The target is an exonuclease domain-containing protein.

Target sequence: MSDIVFLDTETLGTEIDSPIWELAAIRRHADGSETPLHIFIDHEPEPWMSNPKFPDRFKDDYRARYRTDNSLTRSDAAGVLKNFLTGRPHLVGAVTNFDTERIAHQLFRPKGIGEVWNYHLIEIENQIVGYLRAVSELMSPFAVFGHKSVDELLPLPWNSNDLSRAIGVDPDEYDRHTAMGDVRRVMAQYDAIHGGNR

Starting minibinder sequence: DELYEEVLKELEKMGNEEAVEALKLLQKQRERVAKRGKKSLVDEMKREALKRPLEILDEMVKNGASKEEIEEFAKALKKWLEIIKDI

Predicted starting complex, target first:
């Protein structure tokens, strides 16, 4: 199996130019070993920290955790991440295109770096719903009448915590809204649906 | 688990080794899921699904199903248990 990389970013908002300030990743090698990456990235915090639409809980988390004395320039972060992604691995994340679009826009495109990951992104919440539907079908030959469908139990728009709990991964066991905590939660979700130890 | 023991004894008296094996495998998975408790939707779905085969075997025995009918069900049950083993 090729390497896969679990990746998450923290940003100062949801726009394409809302700065990435924290990036975490864990590369899982074919032999099962894991290599971590955890960096803070230089950026200008305004105007995003003054934006009333950016929720206070995210502003407070940023103020508590961002380390200006231990951060890389965007140029250095791009180089570090490019090297970490050698071999174009598949990325795994929650809403993975959010992270790849911002990484490409803010870090790679300004340096002339092309796509360094496999084209097939793995979005974990989509995989969870597909897994739950497959499990429901596998159980149906012996299931007793009257069960609600997966769509009725977990309707759009999906609640990330509800999806996680449905497959037995308690989101409260992880450092919520930290980049590395979110990476480790996604790893647990991936392993739960791909036959990891239960 | 009085029903499990009752059905096991009847299958043993019939000499239905295929069904005895299937029932023992079923019970092991039922016990394993029970030890997890009700932690997730997946666990709930599996726990509910694992209740039915024991009831079906009990009904087959009580209604006088042939040894061959019970063996065919037991073979299908073993295949299903293998498929869901790691869920």

All structures and changes in binding described here are computational predictions, and none has been checked by experiment.

The first candidate carries S40M, in a binder loop where serine only grazes target residues R165, A166, I167 and G168. It ranks lower than the starting design, which remains the running best. The methionine does settle against the target's I167 and G168, so the contacts alone do not explain the loss.

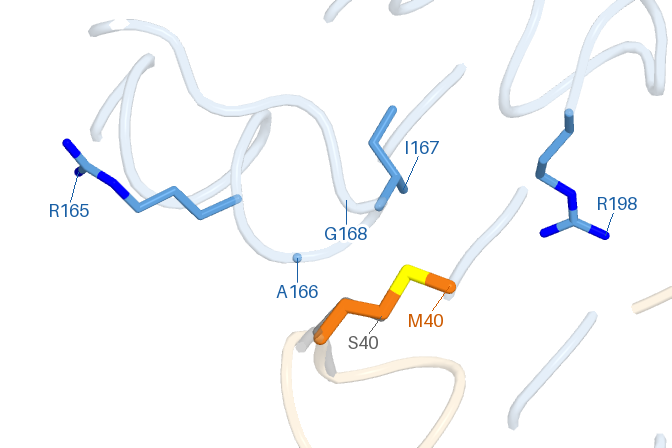
Close-up of S40M, with the old side chain in gray, the new one in orange, and target residues R165, A166, I167, G168 and R198 in blue. Here and below, any dashes link polar atoms that lie close in one sampled model; the text goes by what most predictions agree on, which may be fewer bonds.

I87Q alters the binder's C-terminal residue, an isoleucine resting on the target's V135 and M139. Predicted affinity is lower. The glutamine stays against M139 and forms a hydrogen bond to target Y131, but loses V135. A polar bond appears to be poor compensation for nonpolar contact with this hydrophobic patch.

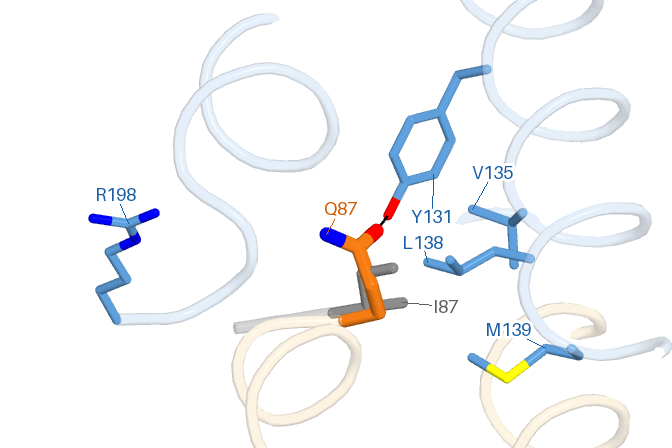
I87Q beside target residues Y131, V135, L138 and M139.

In the binder's third helix, R52G removes an arginine side chain that lies against target F142. This candidate ranks higher and becomes the running best. Glycine makes only marginal contact with the target's F142 and V144, so no new interaction accounts for the gain. Possibly a long, charged side chain is costly to accommodate beside these nonpolar residues.

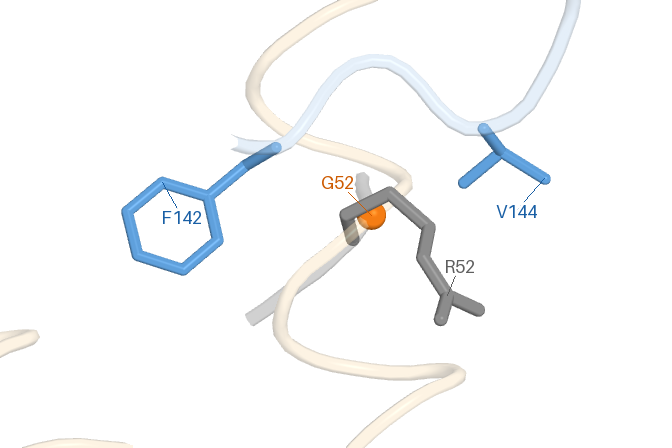
R52G with target residues F142 and V144.

With G52 carried forward, the next candidate combines L41Q, K46P and I84L. Binder L41 contacts the target's L153 and A166 and shares a backbone hydrogen bond with the latter, while binder K46 and I84 both meet target M139. Predicted affinity is far lower, and the binder cannot be placed reliably on the target. Proline may disrupt the third helix, and glutamine may weaken a hydrophobic contact, but the three effects cannot be separated.

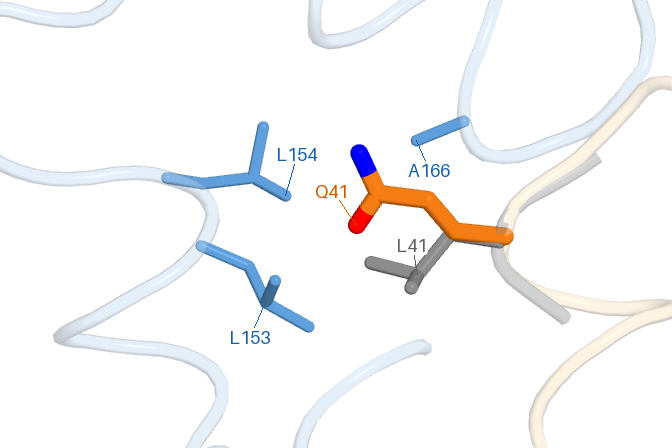
L41Q near target residues L153, L154 and A166.

I87V shortens the terminal isoleucine that sits on the target's V135 and M139. The ranking is essentially unchanged, and the running best keeps isoleucine. Valine preserves both contacts. Taken with the glutamine result, this suggests that nonpolar character matters more here than exact side-chain length.

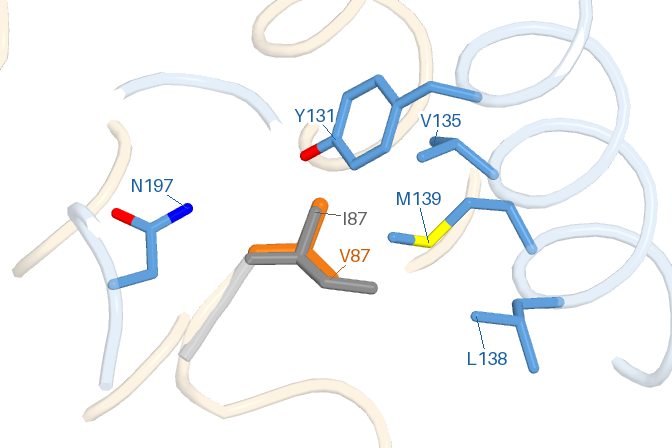
I87V alongside target residues Y131, V135, L138 and M139.

A49V enlarges a third-helix alanine that faces target M139. The mutation is expected to reduce affinity greatly. Valine reaches the target's F142 and A143 as well as M139, and binder M45 gains contact with M139 while binder I84 loses it. The extra bulk probably disturbs a close fit, showing how a residue can touch more of the target while the interface as a whole suffers.

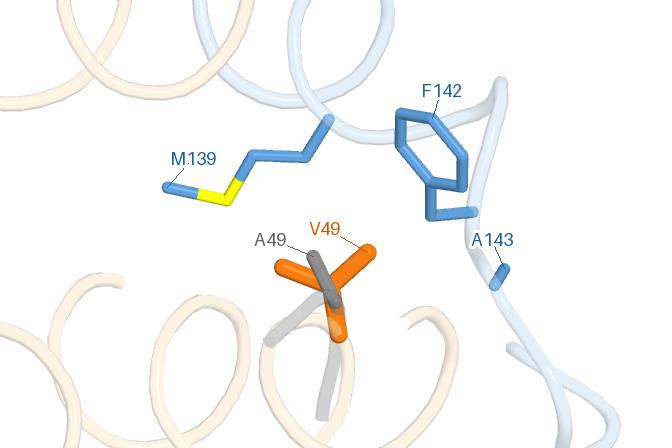
A49V facing target residues M139, F142 and A143.

V42A trims a valine in the same helix that leans on target I167 and forms a backbone hydrogen bond with target A166. The candidate ranks lower. The hydrogen bond survives, but alanine no longer reaches I167, which binder S40 now contacts instead. The likely cost is the loss of valine's hydrophobic surface, which serine cannot replace.

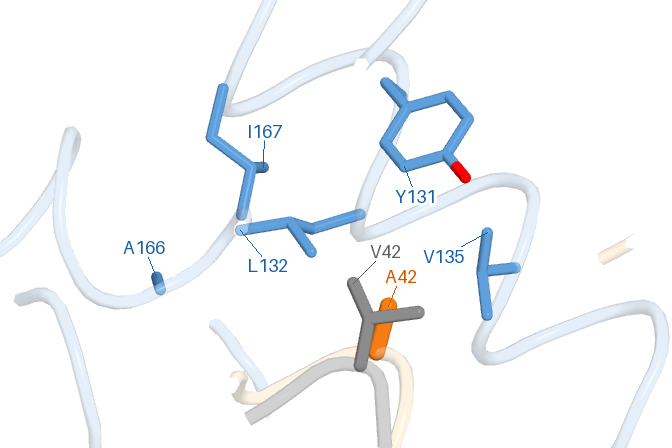
V42A among target residues L132, V135, A166 and I167.

In the binder's fourth helix, I84G strips away a side chain that contacts target M139. Predicted affinity is lower than for the running best. Glycine retains only a glancing contact with target L138. Lost nonpolar packing is a plausible cause, and the flexibility of glycine may also weaken the helix.

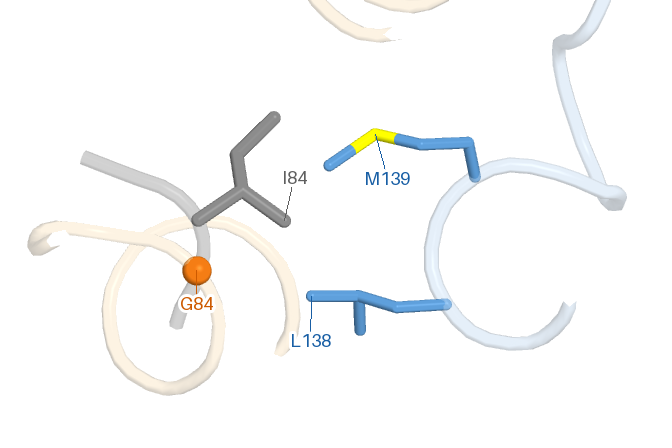
I84G with target residues L138 and M139.

D86T replaces an aspartate in the binder's C-terminal loop that has no persistent contact with the target. This mutation is expected to reduce affinity. Threonine merely brushes target R198, which explains little, although removing a negative charge near an arginine could forfeit some electrostatic attraction.

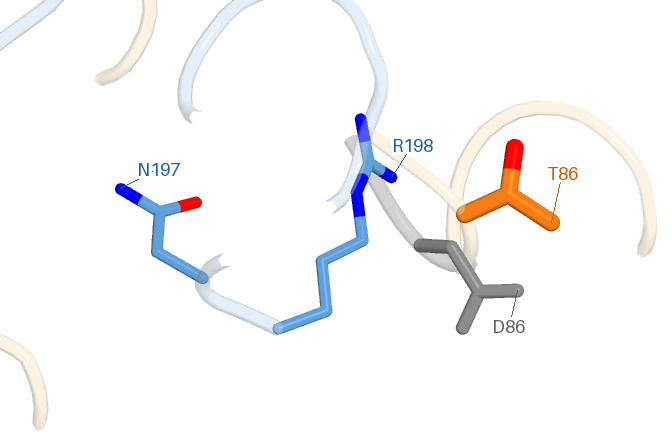
D86T near target residues N197 and R198.

D86L exchanges the same aspartate, still without a steady target partner, for leucine. The candidate ranks far lower. Leucine skims the target's G196 and N197, and elsewhere binder M45 loses its contact with target V135. Both replacements remove the carboxylate, so its charge may be useful, and the larger loss with leucine may reflect the added disturbance at M45.

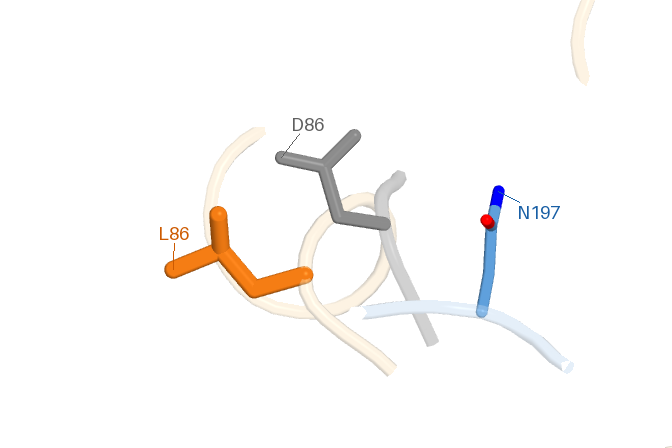
D86L beside target residue N197.

S40Y, A49I and W80Y are introduced together. Binder S40 lightly touches the target stretch from R165 to G168, and binder A49 meets target M139. Binder W80 lies against the target's M139 and F142 and donates a hydrogen bond to the backbone of L138. Predicted affinity is much lower, and no dependable bound arrangement emerges. Enlarging positions 40 and 49 has already proved unfavorable, so the contribution of W80Y remains unknown.

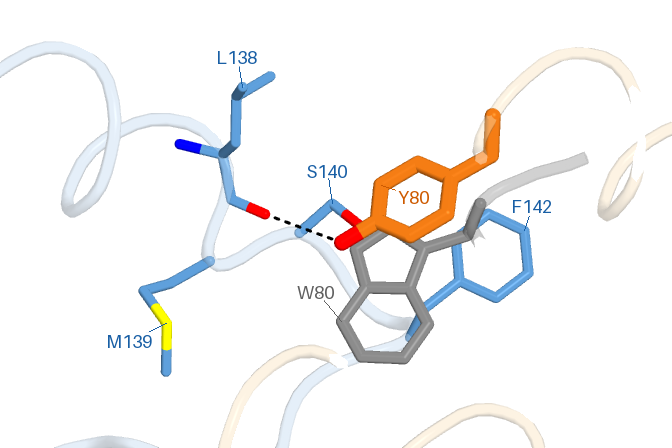
W80Y with target residues L138, M139, S140 and F142.

Another candidate brings L41Y, V42P and I56E into the third helix. Binder L41 and V42 both form backbone hydrogen bonds with target A166, the leucine also contacting target L153 and the valine target I167, while binder I56 only grazes target F142. It ranks far below the running best. The binder shifts on the target: Y41 keeps the leucine's interactions, P42 gives up A166 and I167 for target L132, and E56 finds no lasting partner. Proline lacks a backbone NH, which could explain the missing hydrogen bond, although no single mutation is isolated.

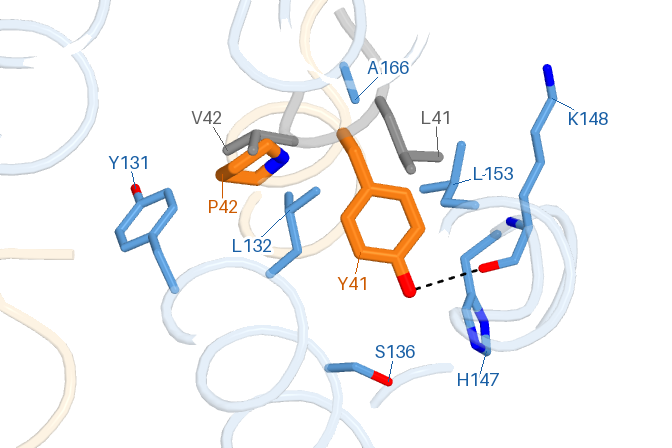
L41Y and V42P with target residues including L132, L153 and A166.

E48D, K51Q and P53V also fall within the third helix. Binder E48 makes faint contact with target F145, K51 has no stable partner, and P53 rests on target F142. Predicted affinity is higher, and all three mutations pass into the running best. D48 fits against the target's A143, V144 and F145 and forms hydrogen bonds to the backbone of the latter two. Q51 brushes V144, and V53 keeps the F142 contact. Elsewhere, binder M45 gains target M139 and binder I84 gains target L138, while binder F73 loses F142. The shorter acid may be better placed to accept bonds from the loop's backbone amides, and replacing proline may steady the helix, but the gain belongs to the set.

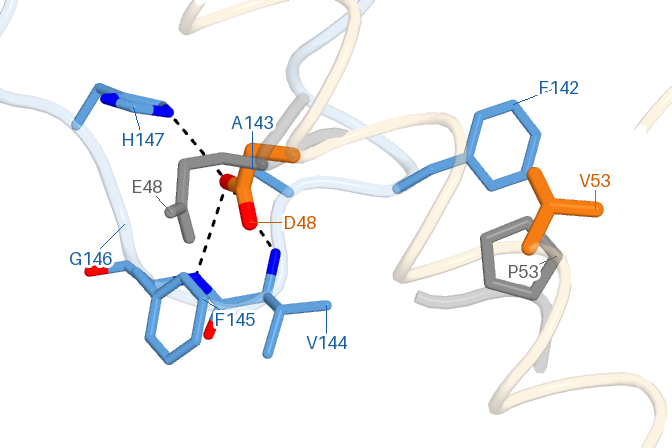
E48D and P53V along target residues F142 to H147.

On this background, A49L puts leucine in place of the alanine against target M139. A large reduction in affinity is expected. Leucine contacts the target's M139 and F142, and binder F73 regains F142. However, binder L41 moves from target L153 to K148 and V150, binder V42 loses target I167, and binder M45 loses target S136. Since leucine suits a helix well yet fares poorly, as valine does, size is the likelier problem at this position.

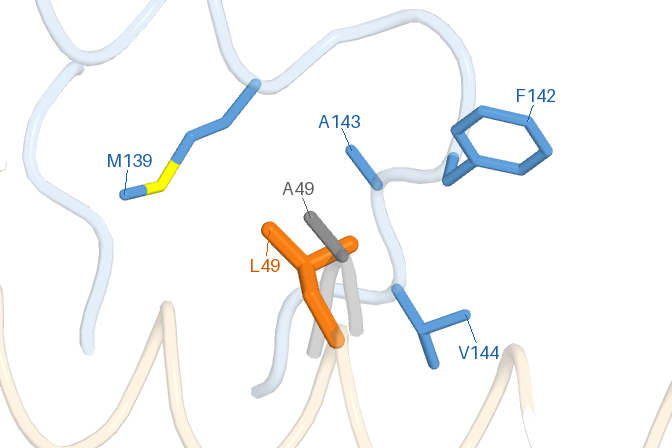
A49L facing target residues M139, F142, A143 and V144.

The next candidate combines V42A, M45I and D48V. Binder V42 engages the target's A166 and I167, binder M45 spans target V135, S136 and M139, and binder D48 is hydrogen-bonded to the target loop at V144 and F145. It ranks much lower, with a binding geometry too uncertain to describe. V42A is unfavorable alone, and a valine side chain cannot reproduce the aspartate's hydrogen bonds, so several losses probably add up.

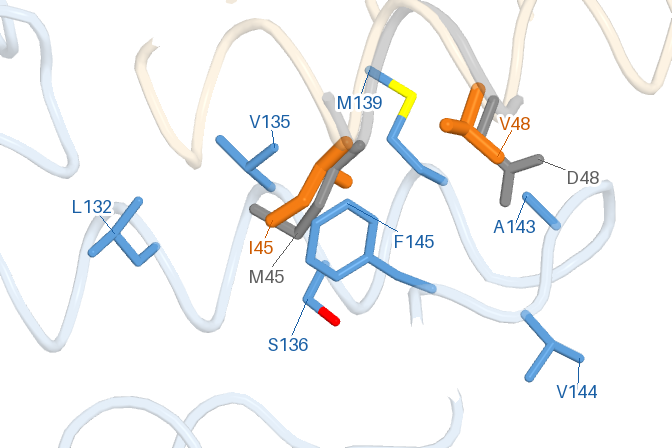
M45I and D48V with target residues including V135, S136, M139, V144 and F145.

M45I is then joined by G52E and I84W. Binder M45 covers the target's V135, S136 and M139, binder G52 is just within reach of target F142 and V144, and binder I84 sits on target L138 and M139. Predicted affinity is again far lower, and the complex has no trustworthy orientation. Branching at 45, renewed charge at 52 and a bulky ring at 84 could each interfere, but this candidate cannot distinguish among them.

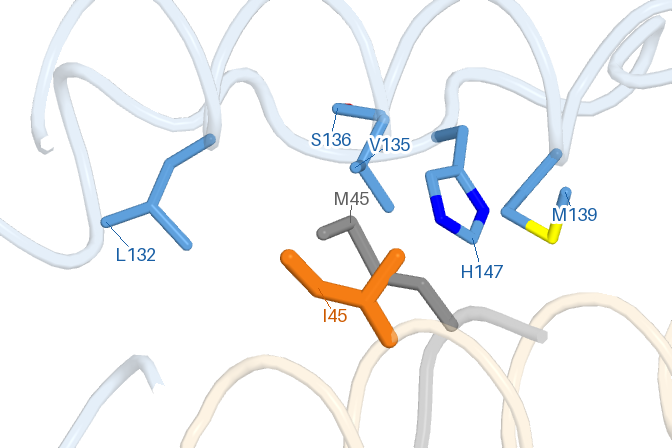
M45I among target residues L132, V135, S136, M139 and H147.

E55L replaces a third-helix glutamate that scarcely reaches target V144. The mutation is expected to enhance affinity and is carried into the running best. Leucine now rests against V144, probably giving this hydrophobic loop residue a more compatible neighbor than a carboxylate, which prefers to remain in water.

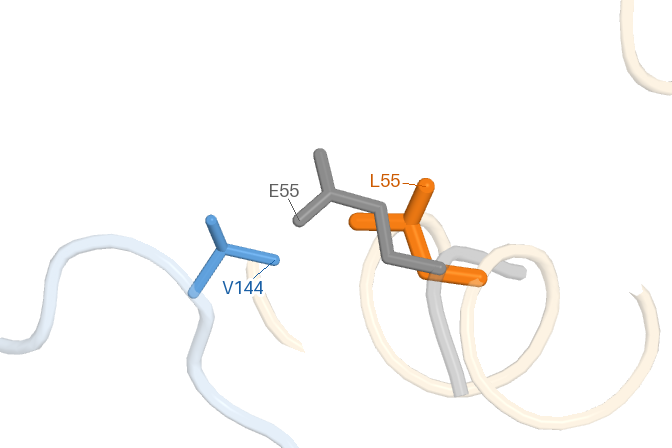
E55L beside target residue V144.

S40F places an aromatic ring at the loop serine that skirts target residues R165 to G168. The candidate ranks lower, so serine stays. Phenylalanine lies against the target's A166, I167 and G168, and as with methionine, closer contact brings no benefit. The contacts offer no clear reason, though a small polar residue may better support the backbone where the third helix begins.

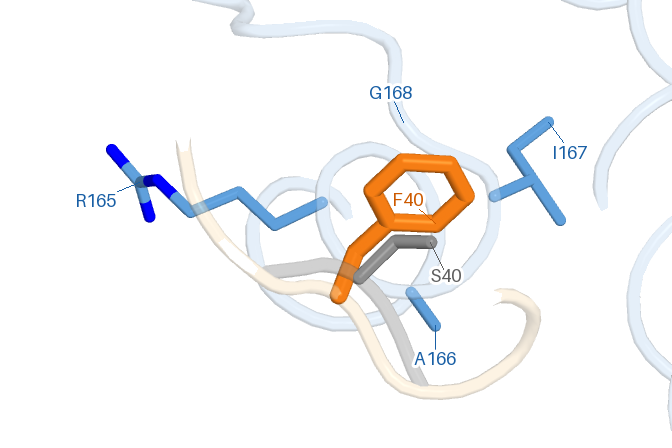
S40F near target residues R165, A166, I167 and G168.

The best design overall carries E48D, K51Q, R52G, P53V and E55L, all in the third helix. It ranks far higher than the starting design, and its interface is predicted with confidence.

Final sequence: DELYEEVLKELEKMGNEEAVEALKLLQKQRERVAKRGKKSLVDEMKRDALQGVLLILDEMVKNGASKEEIEEFAKALKKWLEIIKDI

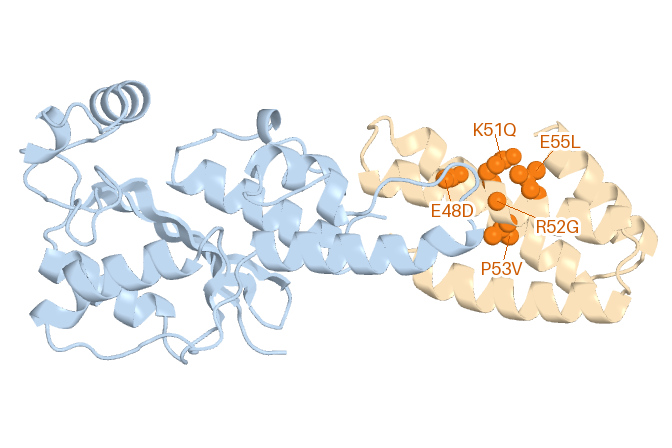
The whole final complex, with the target in pale blue, the binder in pale orange, and side chains that differ from the start as orange spheres.

The predictions favor a binder that covers the target's V135, L138, M139 and F142 with closely fitting, largely nonpolar side chains. The binder's third helix supplies M45, K46, A49, V53 and I56, and its fourth helix and tail supply W80, I83, I84 and I87, with W80 also bonding to the backbone of target L138. Among the residues tried, position 49 does best as alanine, position 84 as isoleucine, and position 87 as either isoleucine or valine. M45 and W80 appear central in the modelled complex, although neither is varied alone.

Around this core, the favored binder engages the target's backbone. Binder L41 and V42 form backbone hydrogen bonds with target A166 while their hydrophobic side chains cover target L153 and I167. Binder D48 offers a short acidic side chain to the backbone of target V144, F145 and G146. Nearby, glycine is preferred to arginine at binder position 52, and leucine to glutamate at 55. Aspartate is favored at 86, where it forms a salt bridge with target R198 in the final model.

The predictions argue against enlarging binder positions 40 and 49, trimming the hydrophobic side chains at 42 and 84, removing the acid at 86, or making 87 polar. New prolines in the third helix also look risky, though they appear only alongside other mutations. Overall, this target is predicted to reward side chains matched to the local space and polarity more than those that simply reach more of its surface.